The site on this SHOCT domain-containing protein from an unclassified Mycobacterium poses a mixed chemical problem. Aromatic and aliphatic side chains lie among glutamates and arginines along a helix and a neighbouring loop, so a binder must cover nonpolar surface while accommodating the charges beside it. The binder here is a 119-residue nanobody.

Target sequence: MFGIGGRRLERKLRGQGRAAMATVLSTRRTMSGLYKTNDPFYQTPPTQATPDLWAMTVRVQPQNAPAFEARIEAWLWEAERPWLNTVVAVLYDPSDQHKVILDRSPEAQNAARQATFAMRERWLEEQARSPVDRLTELMNLRDRGELTADEYEAQKRKLLGQ

Starting nanobody: QVQLQESGGGLVQPGGSLRLSCAASGFTSGDGYEYWVRQAPEKGLEWVSTIRLSSGRTYYKDSVKGRFTVSRDNAKNTLYLQMNSLKPEDAAQYYCARGFFPPPEGEYRGQGTQVTVSS

The two are predicted to dock like this:
Amino acid sequence: MFGIGGRRLERKLRGQGRAAMATVLSTRRTMSGLYKTNDPFYQTPPTQATPDLWAMTVRVQPQNAPAFEARIEAWLWEAERPWLNTVVAVLYDPSDQHKVILDRSPEAQNAARQATFAMRERWLEEQARSPVDRLTELMNLRDRGELTADEYEAQKRKLLGQ
Amino acid sequence: QVQLQESGGGLVQPGGSLRLSCAASGFTSGDGYEYWVRQAPEKGLEWVSTIRLSSGRTYYKDSVKGRFTVSRDNAKNTLYLQMNSLKPEDAAQYYCARGFFPPPEGEYRGQGTQVTVSS
């Protein structure tokens, strides 16, 4: 029952689904394991640990199609729990965007972890840049035509208003 | 599970120095990031510095480069922030955090330690 029986339909997507990366937009623990609950009145059963049920909303980015949002529920150990703004690997049904599961293959999990680290490294490098360097890059993008004048002014106000 | 506790704050004159410590207990192994962030009264959290656990690579907000040094003692499971040439604008509550993102996205942070710069 805990985590295994509810995955039979999800395992069909492993054979037939399309792979994608997704960004975690929201998370919520919807059911605690029997002994891992925030409720102080719960009693831990003596026999077996269980994972927690997590709900998450993700933005799925197919390789050659527009991004879409989907909801996933999964039984996850604490070490597997989803974190906001991290990348997770998913399998989805291209004909029904509501059918999305986590891709639990070791290869997909490793790729998603590497994508999360790469995203964090880019964020840290951006946060370490001086305001002058940031503004210079915005000016260069405008001058190359990669930003419209309106887009440039909007980004400039955001940079300077912080 | 994971607990972080900051210490080493205090009152210092402009130009002075402080060393902040962050002792971690519970789960601390594996790759990831440890952060220093700060919050002045009625302001949002501001990222200050980061160290990546696997490589020891460090990152600094531009306004603290050359003045602040983040480091880690792996044997003591302790993160440090050496703050030199302190300015009034550095006065804040300082927090350490661990995770892939700094607070508020990361859940693991301590209660903070106060740094006050005045004379």

All structures and binding outcomes are computational estimates, and none has been measured. Residues are numbered sequentially along each chain, without an antibody scheme. Each mutant is compared with the parent, the best design so far, and its mutations are carried forward only if it comes out ahead.

In the starting model, the nanobody's CDR1, CDR2 and framework lie along the target helix bearing F117, E121 and L124. CDR3 meets the same helix and reaches the target segment from R81 to T86.

The double mutant D31G/Y33L has much lower predicted affinity. In the parent, both CDR1 residues rest against target F117, and Y33 also contacts R120 and L124 and hydrogen-bonds to E121. The mutant cannot be placed reliably on the target. Leucine lacks both ring and hydroxyl, a plausible cost, although the loss of the aspartate may contribute.

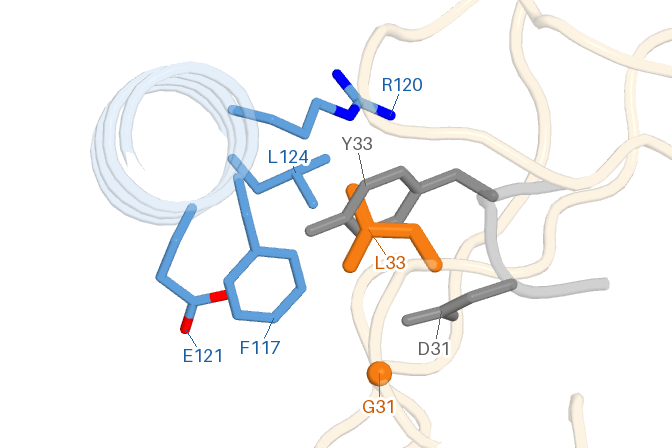
Y33L and D31G near target F117, R120, E121 and L124, with old side chains gray, new ones orange and target residues blue. Here and below, any dashes link polar atoms that lie close in one sampled model; the description keeps to bonds found in a majority of the models.

R57K/F101G/G106A finishes level with the parent in the prediction and is not retained. Binder R57 forms salt bridges with target E121 and E125, whereas lysine only grazes E125. Glycine gives up most of F101's packing against target L84, N85 and R120, and position 106 makes no lasting contact in either form. The lost interactions appear dispensable in this combination.

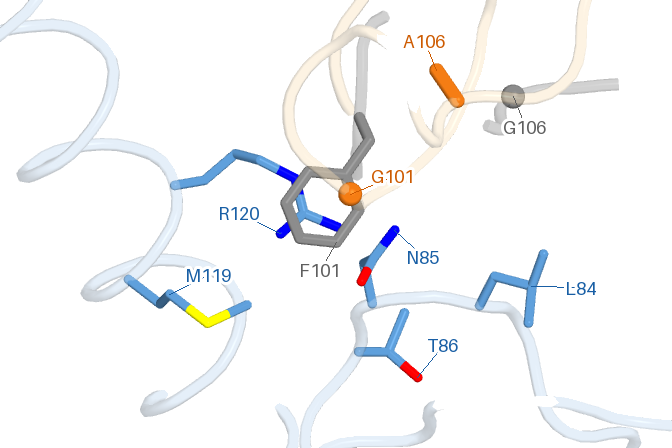
F101G and G106A, shown with target L84, N85 and R120.

With G32L/Y35K/F101Y/Y108M, the design comes out far behind in the prediction, and its binding mode is uncertain. Apart from F101, the original residues touch the target only lightly: G32 at F117, Y35 at R120 and L124, and Y108 at E78 and W83. A lysine near target R120 could be repelled, but no single mutation can be blamed.

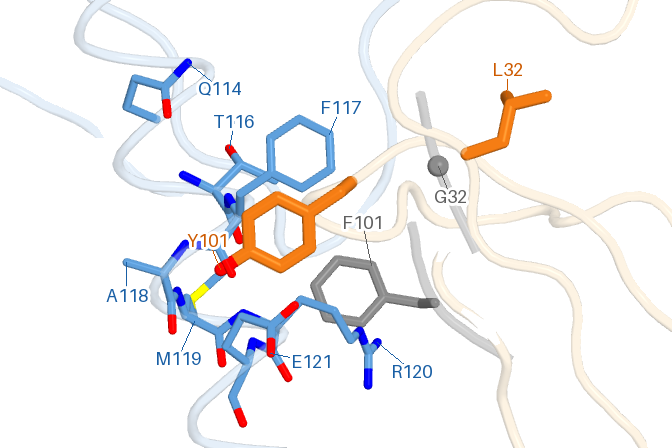
F101Y and G32L overlaid on the parent's pose, near target T116, F117 and R120.

Predicted affinity falls sharply for R52K/Y59A. Both CDR2 residues normally engage target E121, R52 through a salt bridge and Y59 through a hydrogen bond, while covering F117 and L124 respectively. No dependable complex emerges for the mutant. Lysine keeps the charge but lacks the flat guanidinium group, and alanine removes the ring, so polar and nonpolar contacts may suffer together.

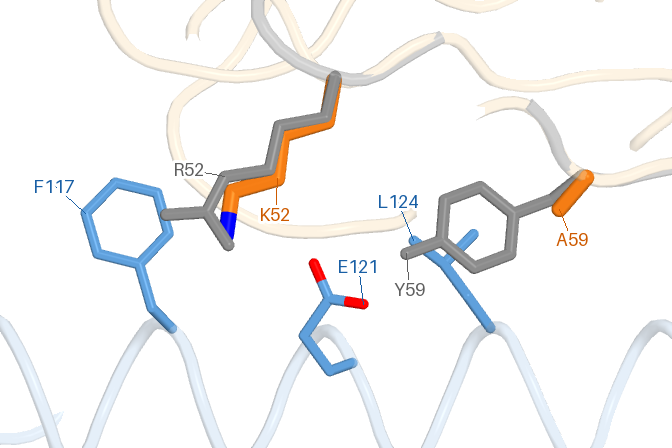
Y59A and R52K superimposed on the parent complex, beside target F117, E121 and L124.

Y33V/E105M comes out far behind in the prediction, without a well-defined pose. Binder E105 has no persistent target contact, so suspicion falls mainly on position 33. Valine, like leucine before it, seems a poor substitute for a tyrosine that spans target F117 to L124 and donates a hydrogen bond to E121.

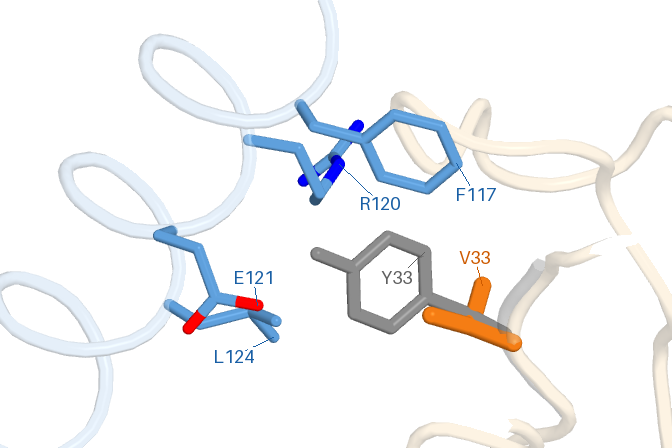
Y33V placed on the parent's pose among target F117, R120, E121 and L124.

For T50F/Y108I, predicted affinity is much lower. The small binder T50 sits directly against target L124, while Y108 only skims E78 and W83. Phenylalanine may be too bulky for the space beside L124, though the mutant's structure is too uncertain to show a clash.

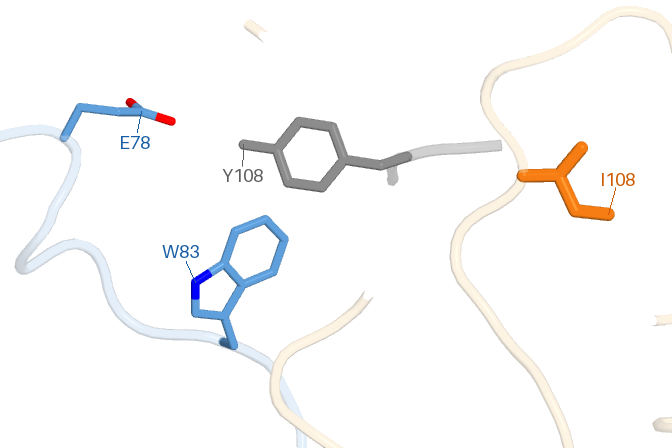
Y108I overlaid on the parent complex, with target E78 and W83.

The prediction puts R52K/F100Y/E107D far behind, with no trustworthy placement. In the parent, R52 pairs with target E121, F100 lies against T86, T116 and F117, and E107 forms a salt bridge with R81 while touching W83. Each mutation is conservative, yet a reshaped cation, an added hydroxyl or a shorter acid could disturb a close fit.

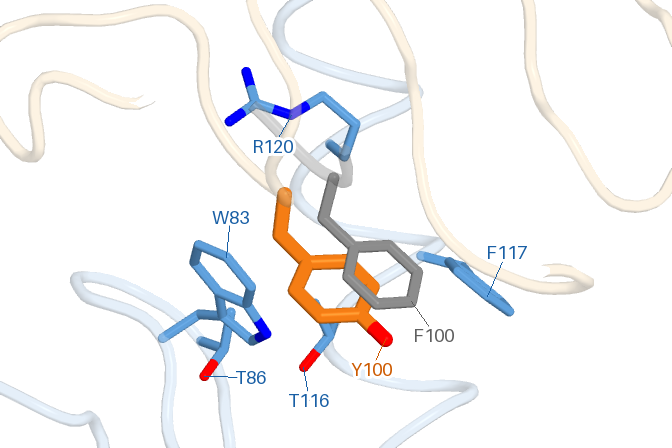
F100Y among target W83, T86, T116, F117 and R120.

G32V/T50F/F101Y lowers predicted affinity greatly and leaves the pose unresolved. The mutations add bulk where the parent meets target F117, L124 and the L84/N85/R120 patch, respectively. T50F and F101Y each recur from an earlier large loss, but neither has been separated from its companions.

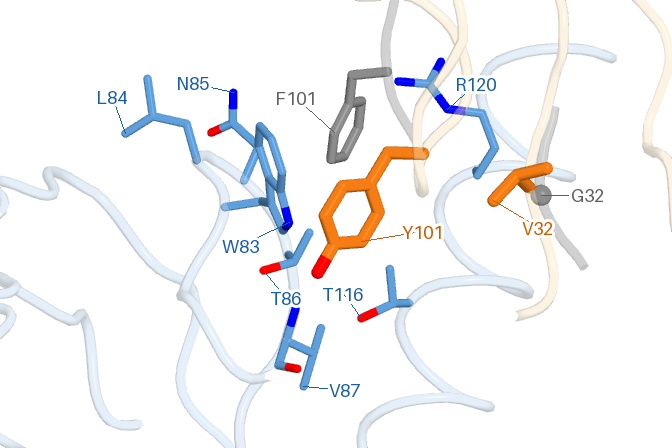
F101Y and G32V laid onto the parent's pose, with target L84, N85, T86 and R120.

The mutant R57K/P102L/E105Y/E107D comes out behind in the prediction. It alters the residues that form salt bridges to target E121 and E125 (R57) and to R81 (E107), along with the proline resting on W123 and the non-contacting E105. Replacing proline may also loosen CDR3, but without a reliable complex the cause remains open.

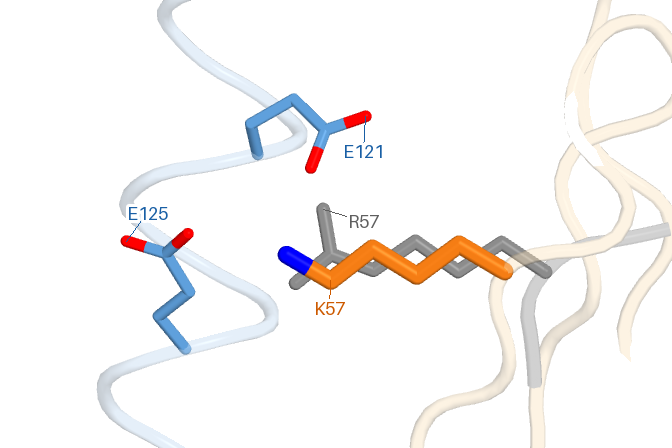
R57K beside target E121 and E125.

Y35W/P102S leaves predicted affinity essentially unchanged, so the parent stays. Tryptophan turns the light contact of binder Y35 into packing against target W123 and L124. Meanwhile, serine only brushes R120 and W123, where proline lay firmly on W123. A gain and a loss on the same nonpolar surface may cancel.

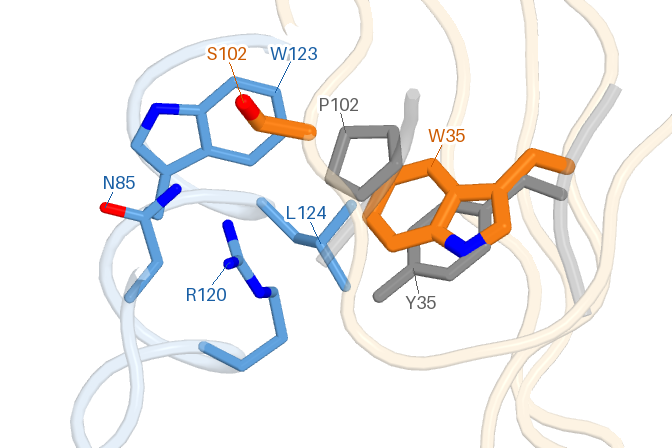
Y35W and P102S with target N85, R120, W123 and L124.

Predicted affinity is lower for G32T/Y59F/Y108A, whose position on the target is unclear. Phenylalanine keeps the ring that binder Y59 sets against target L124 but cannot hydrogen-bond to E121. That loss may matter, as may the changes to the slight contacts of G32 with target F117 and of Y108 with E78 and W83.

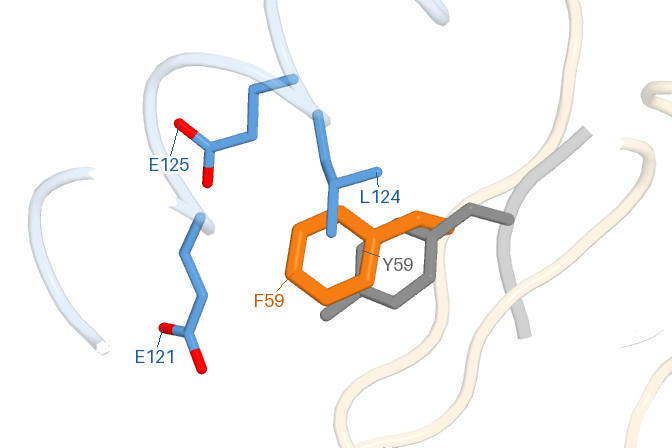
Y59F near target E121, L124 and E125.

R52Y/Y59R/F101Y ends up far behind in the prediction and yields no convincing pose. The CDR2 mutations exchange the arginine and tyrosine that engage target E121, while F101Y adds a hydroxyl near L84, N85 and R120. The placement of groups around E121 may matter as much as their identity, although F101Y confounds that reading.

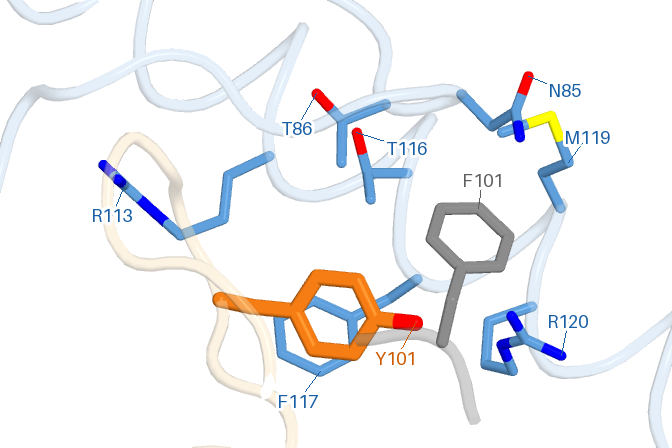
F101Y superimposed on the parent's pose, near target N85, T86, T116 and R120.

F101G/E105Y has higher predicted affinity and becomes the parent. Removing the phenyl ring leaves binder position 101 with only a faint contact to target R120, and Y105, like the glutamate it replaces, has no stable partner. Binder P102 shifts from target W123 to L84. These contacts do not readily explain the gain, though glycine may let CDR3 settle differently. The earlier mutant containing F101G was neutral, so the credit stays with the pair.

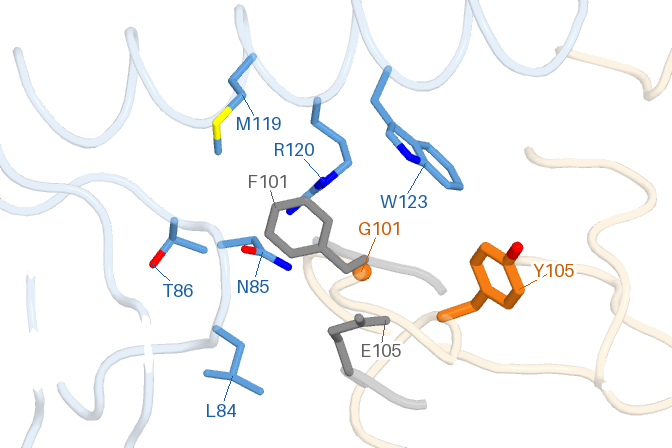
F101G and E105Y with target L84, N85, R120 and W123.

Against this new parent, Y59R/F100E/G101D shows much lower predicted affinity. It removes the aromatic rings that binder Y59 and F100 place on target L124 and F117, along with the tyrosine's hydrogen bond to E121. The new acids might pair with nearby target R120, but no credible pose supports this. Putting charges against nonpolar surface is probably costly.

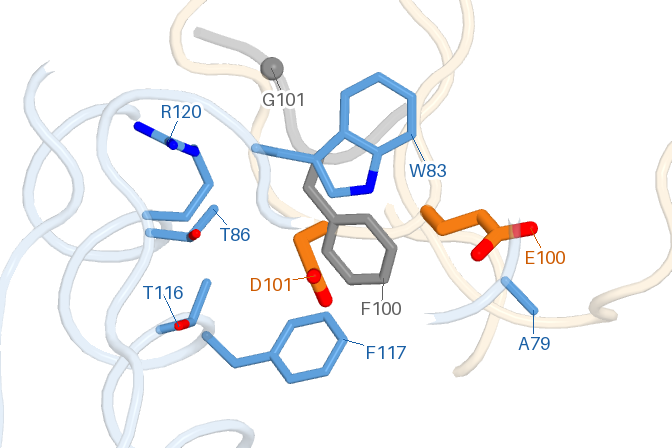
F100E and G101D overlaid on the parent's pose, with target W83, T86, F117 and R120.

R57K/P102L/P104F/E107D comes out ahead in the prediction, and all four mutations are carried forward. Where binder P102 touched target L84, leucine lies against N85, R120 and W123, and F104 adds a ring on W123 from a previously unengaged position. K57 keeps the salt bridge to target E125 but not E121, and D107 loses the contact with W83. Elsewhere, binder Y105 now meets target L84, and Y108 hydrogen-bonds to R81.

Better nonpolar coverage of target W123 plausibly outweighs the losses. This design differs from the unfavorable R57K/P102L/E105Y/E107D mutant only by F101G and P104F, which shows how much a set of mutations depends on the surrounding loop.

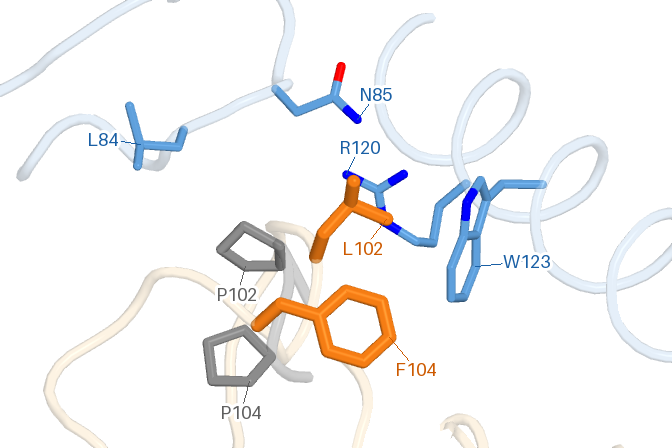
P102L and P104F with target L84, N85, R120 and W123.

G99M/L102F brings a large drop in predicted affinity. Binder position 99 trades a glancing contact with target W83 for one with R120, and F102 keeps N85 and W123 but loses R120. Binder F100, P103 and Y105 also come away from target F117, W123 and L84, respectively, while K65 gains packing on A128. The added bulk appears to unseat much of CDR3.

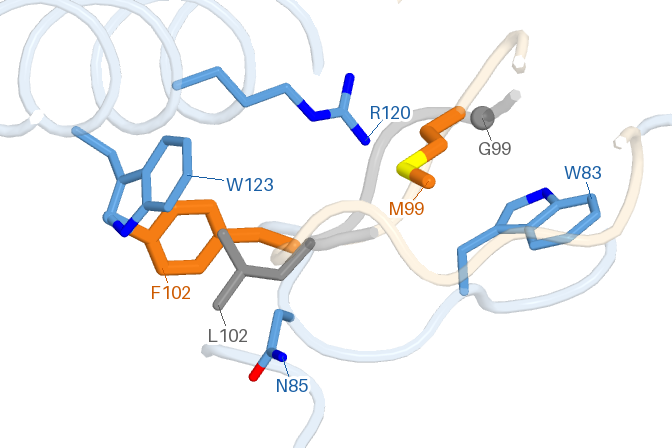
L102F and G99M among target W83, N85, R120 and W123.

For S29Y/L53I/G106A, predicted affinity is higher, and the mutations are kept. Binder S29 had no regular contact, but tyrosine rests on target E78 and W83 and hydrogen-bonds to E78. Nearby, binder F27 gains contact with target E78 and A79, and Y108 exchanges hydrogen bonds to E78 and R81 for one to the L84 backbone. Positions 53 and 106 stay clear of the target, so S29Y is the likeliest contributor, though it is not tested alone.

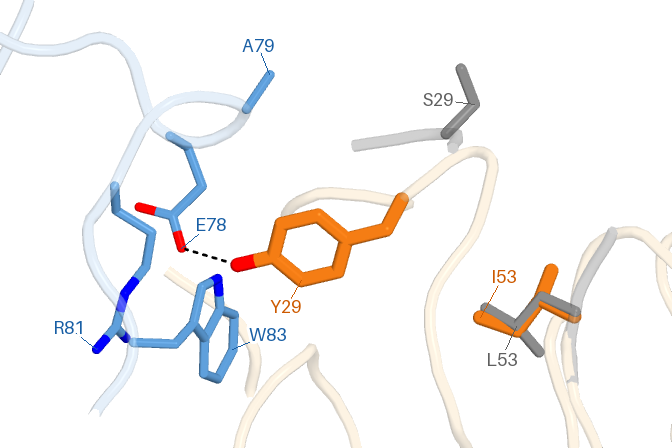
S29Y and L53I, with the old binder laid onto the new pose near target E78, A79, R81 and W83.

This mutant is the best design overall and comes out far ahead of the starting nanobody in the prediction, with a confidently modelled interface. It carries S29Y, L53I, R57K, F101G, P102L, P104F, E105Y, G106A and E107D.

Final sequence: QVQLQESGGGLVQPGGSLRLSCAASGFTYGDGYEYWVRQAPEKGLEWVSTIRISSGKTYYKDSVKGRFTVSRDNAKNTLYLQMNSLKPEDAAQYYCARGFGLPFYADYRGQGTQVTVSS

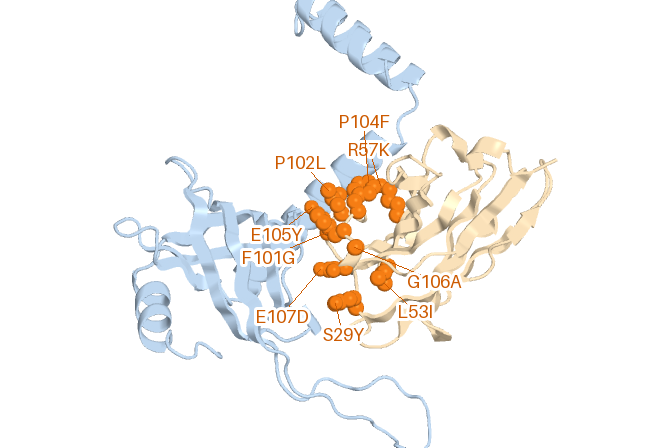
The whole final complex, with the target pale blue, the binder pale orange and side chains that differ from the start as orange spheres.

The predictions favor a binder that covers the target helix with aromatic side chains and meets its glutamates with cations. Binder Y33 and F100 cover target F117, while Y33, W47, Y59 and the small T50 surround L124. Binder R52 pairs with target E121, and either arginine or lysine at position 57 reaches E125. In CDR3, the favored combination has glycine at 101 and nonpolar L102, P103 and F104 around target W123. Tyrosines at binder positions 29, 105 and 108 extend the interface over target E78, W83 and L84, supplying rings for packing and, at 29 and 108, hydrogen bonds.

The predictions disfavor mutants with aliphatic residues at binder position 33, replacements of R52 or Y59, acids at 100 and 101, or tyrosine at 101. The same holds for added bulk at 32, 50 or 99 and for phenylalanine at 102. Because every mutant combines several changes, these cautions apply most firmly to the combinations tested.